Reading a nanobody interface on NrdR

The surface this nanobody covers is mostly helical, with adjoining loops that offer an acidic side chain at one point and exposed backbone at another. It belongs to the transcriptional regulator NrdR from unclassified Methanomassiliicoccales, and the sequence may represent just one domain. Every structure and binding outcome here is computed, and none has been measured.

Target sequence: MAYNKKFQSRSDKYKPTSNDTTRVPMLNLRRINEFKYDIREALDSKQMDPAVKQTLIASVIAKASRQSIVEAKQYVRESQANGMVTKEVSDSICYLLDRYTKFQSQMV

Starting nanobody: QVQLQESGGGLVQPGGSLRLSCAASGTIVSEKYMGWYRQAPGKERELVASISSIGGTLYAESVEGRFTISRDNVKNTLYLQMNSLKPEDTAMYYCRDISSGSWGQGTQVTVSS

A model of the two together, with the target as the first chain:
Amino acid sequence: MAYNKKFQSRSDKYKPTSNDTTRVPMLNLRRINEFKYDIREALDSKQMDPAVKQTLIASVIAKASRQSIVEAKQYVRESQANGMVTKEVSDSICYLLDRYTKFQSQMV
Amino acid sequence: QVQLQESGGGLVQPGGSLRLSCAASGTIVSEKYMGWYRQAPGKERELVASISSIGGTLYAESVEGRFTISRDNVKNTLYLQMNSLKPEDTAMYYCRDISSGSWGQGTQVTVSS
Repeated sequence: MAYNKKFQSRSDKYKPTSNDTTRVPMLNLRRINEFKYDIREALDSKQMDPAVKQTLIASVIAKASRQSIVEAKQYVRESQANGMVTKEVSDSICYLLDRYTKFQSQMV
Repeated sequence: QVQLQESGGGLVQPGGSLRLSCAASGTIVSEKYMGWYRQAPGKERELVASISSIGGTLYAESVEGRFTISRDNVKNTLYLQMNSLKPEDTAMYYCRDISSGSWGQGTQVTVSS
């Protein structure tokens, strides 16, 4: 007998909670190259060490693609608060994260 | 002039731990943007971890959750605690005062291979 977990999407009284918790804003990976270009432009502060810039971009992408846009934005705002980026850069990155958002089902 | 001296490298088995130290002079570690970089044979030097003057930290994705950057302001020393070491962590590790651009001489970390 093959597993058959995926054949039913019957909804119940849990509809409001199930529907709301299954959609997560994620980085739209179909546009990843555009995002990479734009975020590099936003981080071109001329004073940022290239290796730090690369590491920060990789961290933002990892959080936005594996966790959520919300987690990536929080990381960026914490980076601002900790002196890693300016407010201007932080605002730009958060704007780009919103622009490249795609809502996806978060399945365990 | 800034002088940075790394120590604490060595040979360790996978899953093991090492603590790297970077003793600094000519700079005040707590006031600078400091970092650890590494370079494996045939690869570009990459940032491993950095710490800002106000304590913000940044980690390479490959080491996040396993490595911890810290500093001791009394000893004017930067640290890298390296846990759950993997063969991929084998590299020469460099301390850097990112604010000034100054580098240490490096310390070798070799994870059993």

Residues are numbered sequentially along each chain, without an antibody numbering scheme. In the starting model, the binder's Y37, R96 and I98 gather around target D49, while its Y33, L47 and L58 lie against a largely nonpolar patch made of target A51, V52, T55, L56 and M84. Binder S52 and I54 meet the target around N82 and G83, and binder E61 pairs with target R66. Each trial makes a mutation in the binder and compares the result with the current lead, the best design so far, which at first is the starting nanobody.

Trial 1. What happens when L58->W puts the largest aromatic side chain into CDR2? Prediction: binding is expected to diminish. The leucine nestles against target V52, T55, L56 and M84, whereas the tryptophan variant cannot be placed on the target with confidence. Both residues are hydrophobic, so the likely difficulty is shape, with a rigid double ring asking for more room than this patch offers.

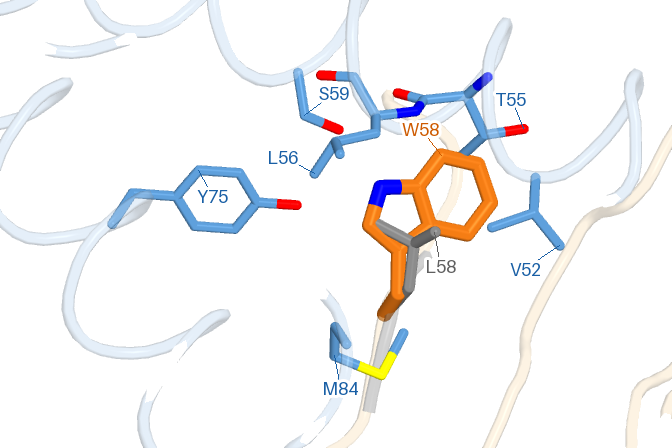
L58->W, laid onto the earlier pose near target V52, T55, L56 and M84, with the old side chain gray, the new one orange and target residues blue. The close-ups each come from a single predicted structure, whose polar contacts are dashed; the text goes by what most predictions agree on, which may be fewer bonds.

Trial 2. How does the design respond to G56->N, which adds a polar side chain to CDR2? Prediction: the modelled interface deteriorates. The glycine only grazes target N82 and M84, and with asparagine no reliable binding arrangement emerges. Glycine allows close approach and backbone angles that other residues find costly, and either property may matter here.

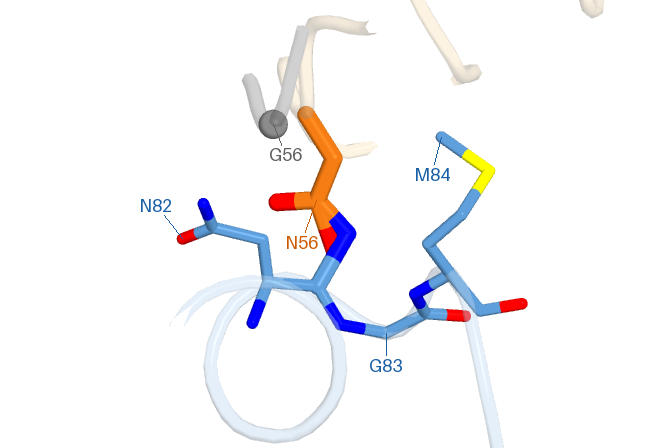
G56->N beside target N82, G83 and M84.

Trial 3. What follows from S52->A, which removes a hydroxyl group from CDR2? Prediction: the calculation disfavors it. The binder's serine forms a hydrogen bond with the backbone of target N82, and the alanine variant has no dependable placement. Since alanine is nearly the same size but has no side-chain group to make that bond, the hydroxyl probably helps hold CDR2 in position.

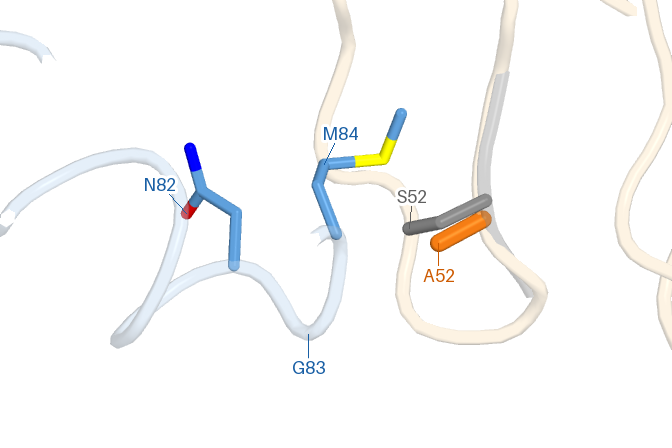
S52->A beside target N82, G83 and M84.

Trial 4. How does a single aromatic ring fare in CDR2, with L58->F? Prediction: affinity is computed to fall. Leucine's fit against target V52, T55, L56 and M84 gives way to an uncertain complex. Phenylalanine is smaller than tryptophan but still flat and rigid, which suggests that this patch prefers a branched aliphatic shape.

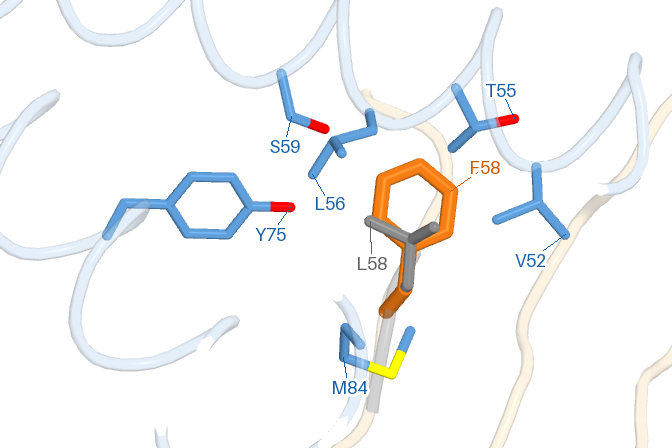
L58->F, laid onto the earlier pose near target V52, T55, L56 and M84.

Trial 5. What is the effect of R96->Y, exchanging a positive charge in CDR3 for an aromatic ring? Prediction: the modelled interface is about as good as before, and the current lead stays. Arginine forms a salt bridge with target D49, which tyrosine merely brushes. Binder Y33 also loses contact with target V52, and binder E61 loses its salt bridge to target R66. The contacts do not explain why these losses cost so little, but the result warns against treating every salt bridge as essential.

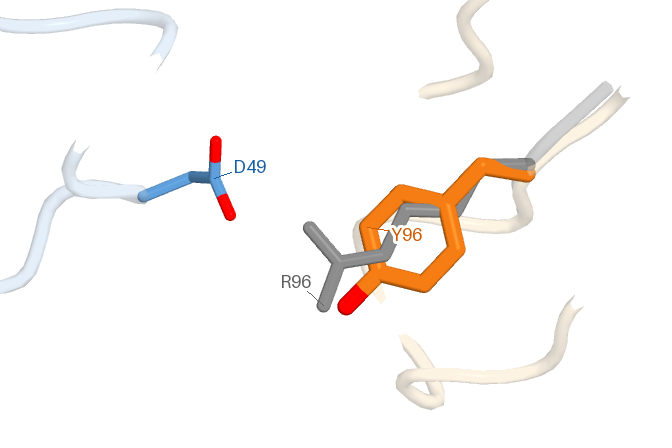
R96->Y beside target D49.

Trial 6. What does Y33->K do by bringing a positive charge into CDR1? Prediction: the calculation goes against the mutation. Tyrosine rests on target V52 and M84, while the lysine variant finds no convincing position on the target. Those two nonpolar side chains offer nothing to balance a charge, a plausible reason for the loss.

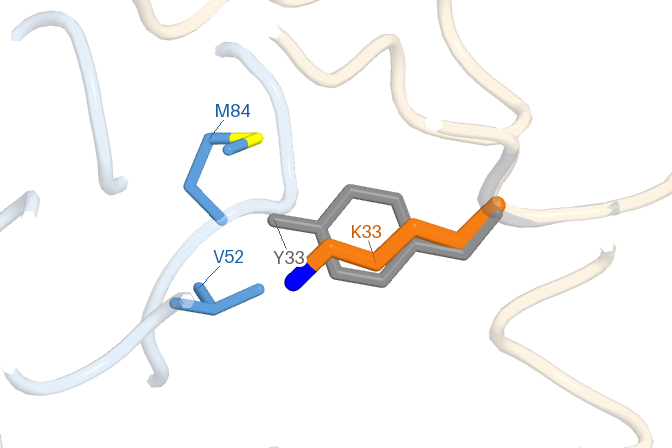
Y33->K, laid onto the earlier pose near target V52 and M84.

Trial 7. Where does L58->Y, a ring with a hydroxyl at its tip, leave the design? Prediction: the modelled interface deteriorates. Leucine contacts target V52, T55, L56 and M84, but the tyrosine variant's placement is too uncertain to assign any contacts. Tryptophan, phenylalanine and tyrosine differ in polarity yet share an outcome, pointing to ring bulk as the common problem.

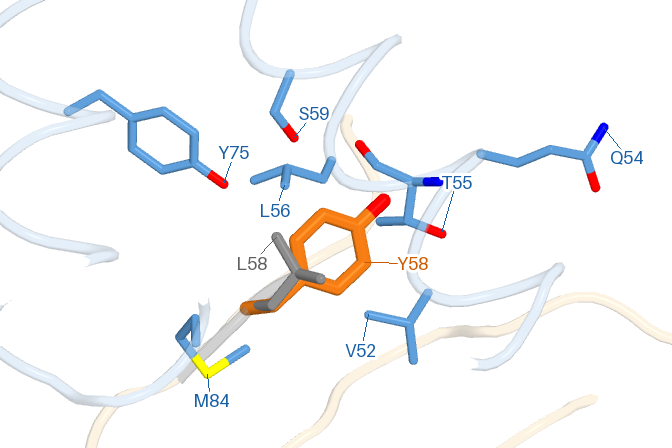
L58->Y, laid onto the earlier pose near target V52, Q54, T55, L56 and M84.

Trial 8. What comes of I54->K, which replaces a hydrophobic CDR2 residue with a charged one? Prediction: the mutation is expected to boost binding, and this variant becomes the current lead. Isoleucine touches target N82 and G83, whereas lysine keeps only N82. Elsewhere, binder Y33 loses target M84, binder L58 loses target V52, and binder I98 loosens from target D49. The contacts alone do not account for the gain. A flexible side chain with a water-loving tip may simply suit the polar surroundings of N82 better.

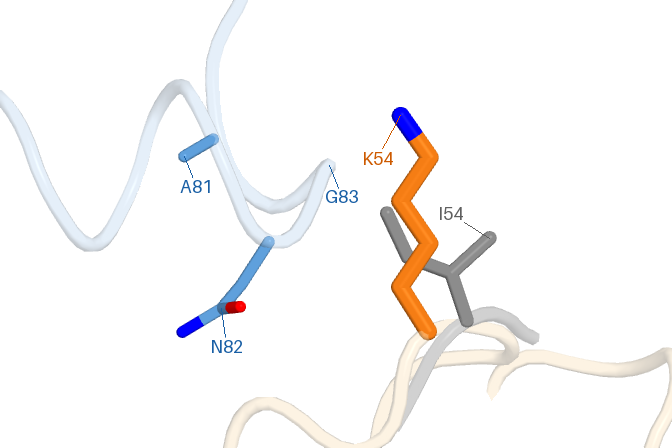
I54->K beside target A81, N82 and G83.

Trial 9. With K54 now in place, what does Y59->W achieve by enlarging a ring in CDR2? Prediction: affinity is computed to fall. Tyrosine and tryptophan both make only glancing contact with target T55 and S59, so the interface shows no clear cause. The larger ring may instead disturb the binder's own structure next to L58.

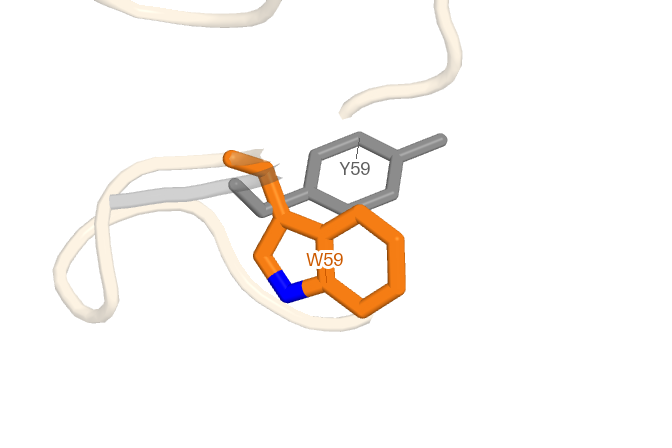
Close-up of Y59->W, with no target residue near enough to be drawn.

Trial 10. How is a small polar side chain received in CDR2, with G56->S? Prediction: the modelled interface deteriorates sharply. Glycine sits lightly against target N82 and M84, and the serine variant yields no trustworthy complex. With both serine and asparagine disfavored, the position seems to need glycine's compactness or backbone freedom, however faint its contacts look.

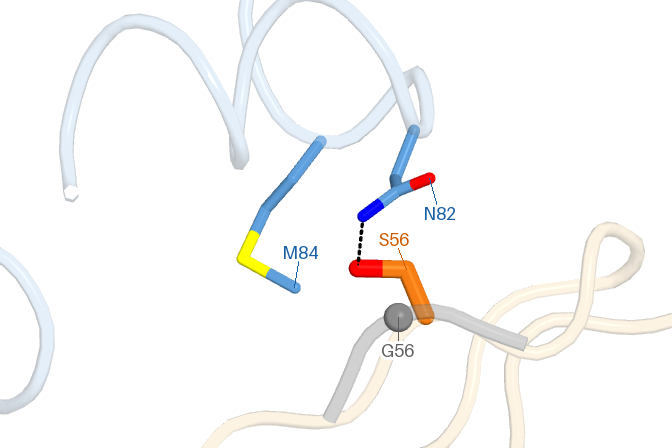
G56->S beside target N82 and M84.

Trial 11. What happens when Y59->P constrains the CDR2 backbone? Prediction: binding is expected to diminish. Proline skims target T55 and S59 just as tyrosine does, and binder Y33 even regains contact with target M84. Again the contacts leave the result unexplained. Taken with the tryptophan variant, it hints that the tyrosine supports the local shape of the binder.

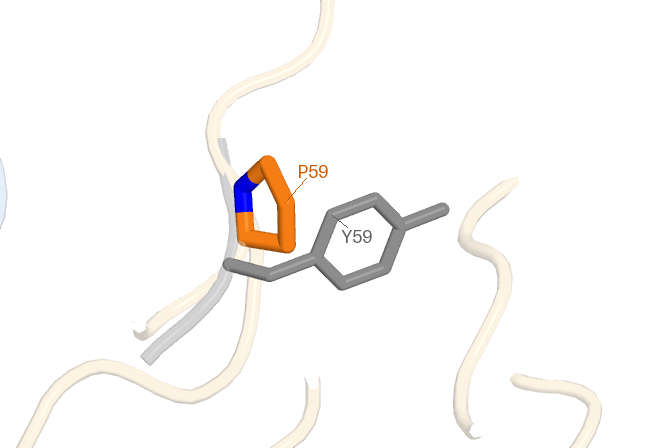
Close-up of Y59->P, with no target residue near enough to be drawn.

Trial 12. What does a shorter aliphatic side chain do in CDR2, with L58->V? Prediction: the calculation strongly disfavors it. In the current lead, leucine lies against target T55, L56 and M84, and with valine the binder has no well-defined placement. Valine is one carbon shorter and branches closer to the backbone, so it probably cannot fill the same space. Alongside the aromatic variants, this suggests a narrow tolerance for size and shape.

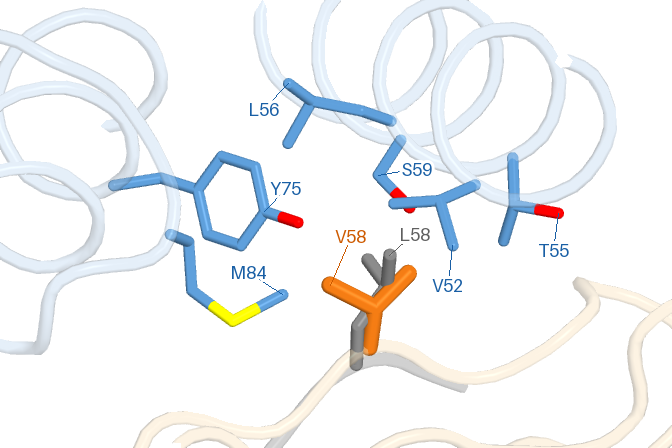
L58->V near target V52, T55, L56 and M84.

Trial 13. How does the design take I98->E, a negative charge in CDR3? Prediction: affinity is computed to fall steeply. The isoleucine is only in light contact with target D49 and V52, and the glutamate variant cannot be positioned reliably. Repulsion from D49 is the natural inference, since even a residue that makes little contact can bring a like charge too close.

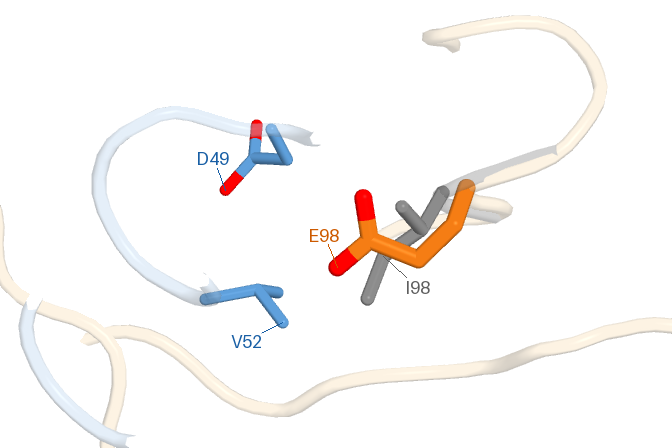
I98->E, laid onto the earlier pose near target D49 and V52.

Trial 14. What results from R96->K, swapping one basic residue for another in CDR3? Prediction: the modelled interface improves, and the new current lead carries both K54 and K96. Lysine keeps the salt bridge that arginine makes with target D49, and binder I98 settles back against that same aspartate. The slimmer charged group may let CDR3 fit more closely. Since tyrosine roughly matches arginine here, fit may count for as much as charge.

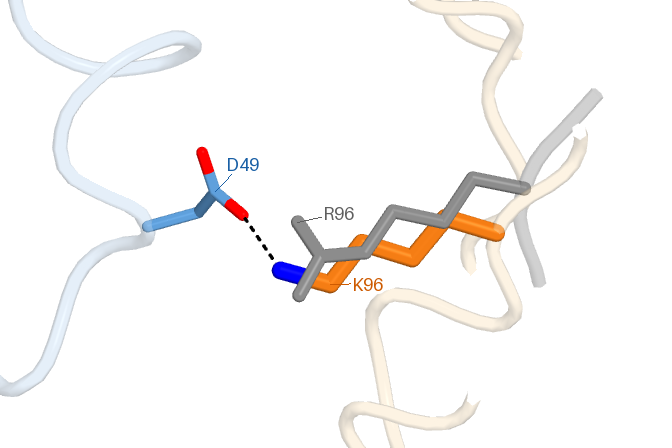
R96->K beside target D49.

Trial 15. What does L58->V do now that the binder also carries K96? Prediction: once more, binding is expected to diminish greatly. Leucine's contacts with target T55, L56 and M84 are replaced by an unresolved binding arrangement. Seeing the same result in a second background strengthens the inference that this patch needs leucine's reach.

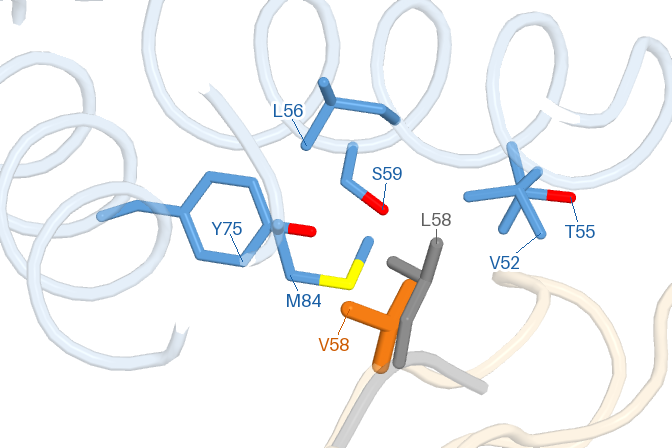
L58->V in the binder carrying K96, near target V52, T55, L56 and M84.

Trial 16. What is the effect of S99->T, which adds a methyl group in CDR3? Prediction: computed affinity is essentially unchanged, so the current lead keeps its serine. Neither residue makes a lasting contact with the target, and a conservative change outside the interface has little to act on.

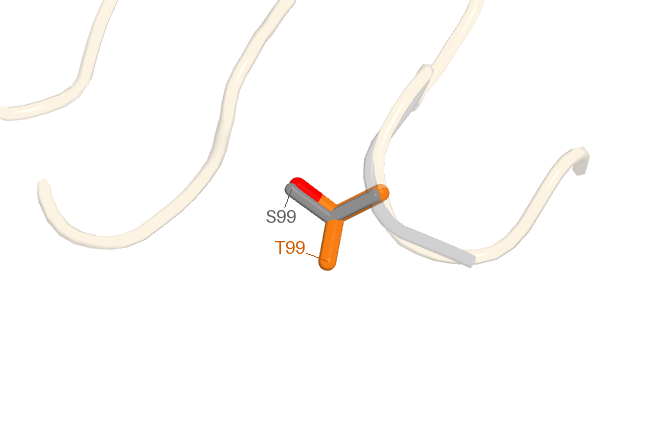
Close-up of S99->T, with no target residue near enough to be drawn.

Trial 17. What follows when Y33->L trades the CDR1 ring for an aliphatic side chain? Prediction: the calculation favors it, and the variant becomes the current lead. Tyrosine leans on target V52, whereas leucine contacts target M84 instead. A compact nonpolar side chain plausibly fits well against methionine, a reading that also agrees with the poor showing of lysine at this position.

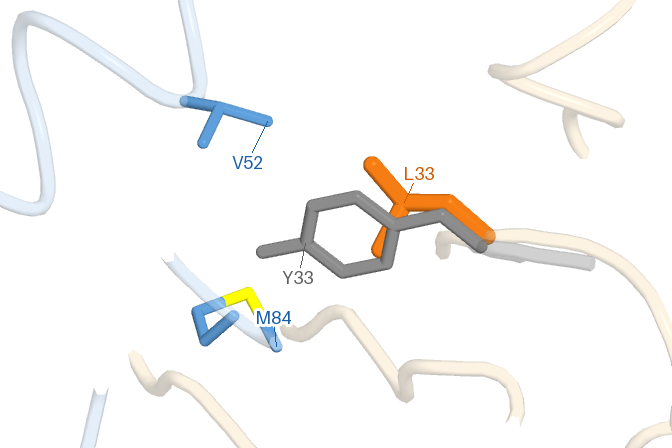
Y33->L near target V52 and M84.

The best design overall combines I54->K, R96->K and Y33->L. It is predicted to bind far better than the starting nanobody, although confidence in its modelled interface is only moderate.

Final nanobody: QVQLQESGGGLVQPGGSLRLSCAASGTIVSEKLMGWYRQAPGKERELVASISSKGGTLYAESVEGRFTISRDNVKNTLYLQMNSLKPEDTAMYYCKDISSGSWGQGTQVTVSS

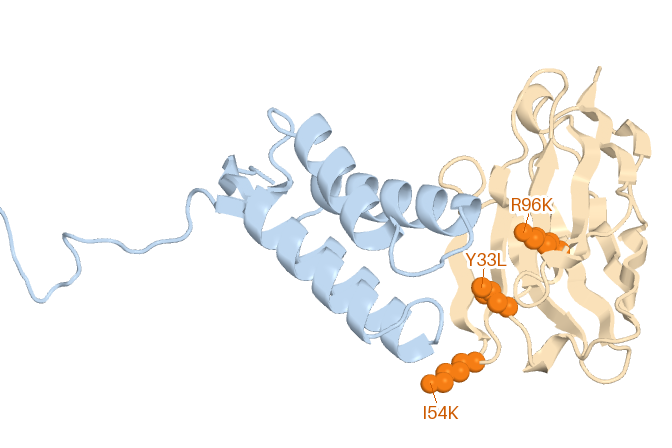
The whole final complex, with the target pale blue, the binder pale orange and the side chains that differ from the start shown as orange spheres.

On the target's nonpolar patch, the predictions favor aliphatic side chains of the right size. Binder L58 covers target T55, L56 and M84, and binder L33 joins it at M84. Binder L47 lies over target A51, V52 and T55, though no trial tests it.

Around target N82, the predictions favor a close, polar fit. Binder S52 hydrogen bonds to the N82 backbone and touches target G83 and M84, binder G56 makes a backbone-to-backbone hydrogen bond with N82 in the final model, and binder K54 rests alongside. At target D49, the preferred arrangement is a salt bridge from binder K96 with uncharged I98 next to it. Binder Y37 adds a hydrogen bond to D49, and binder E61 forms a salt bridge with target R66, but neither position is varied.

The changes to avoid, according to the predictions, are an aromatic ring or valine at binder position 58, added side chains at 56, loss of the hydroxyl at 52, lysine at 33, tryptophan or proline at 59, and a negative charge at 98 beside target D49.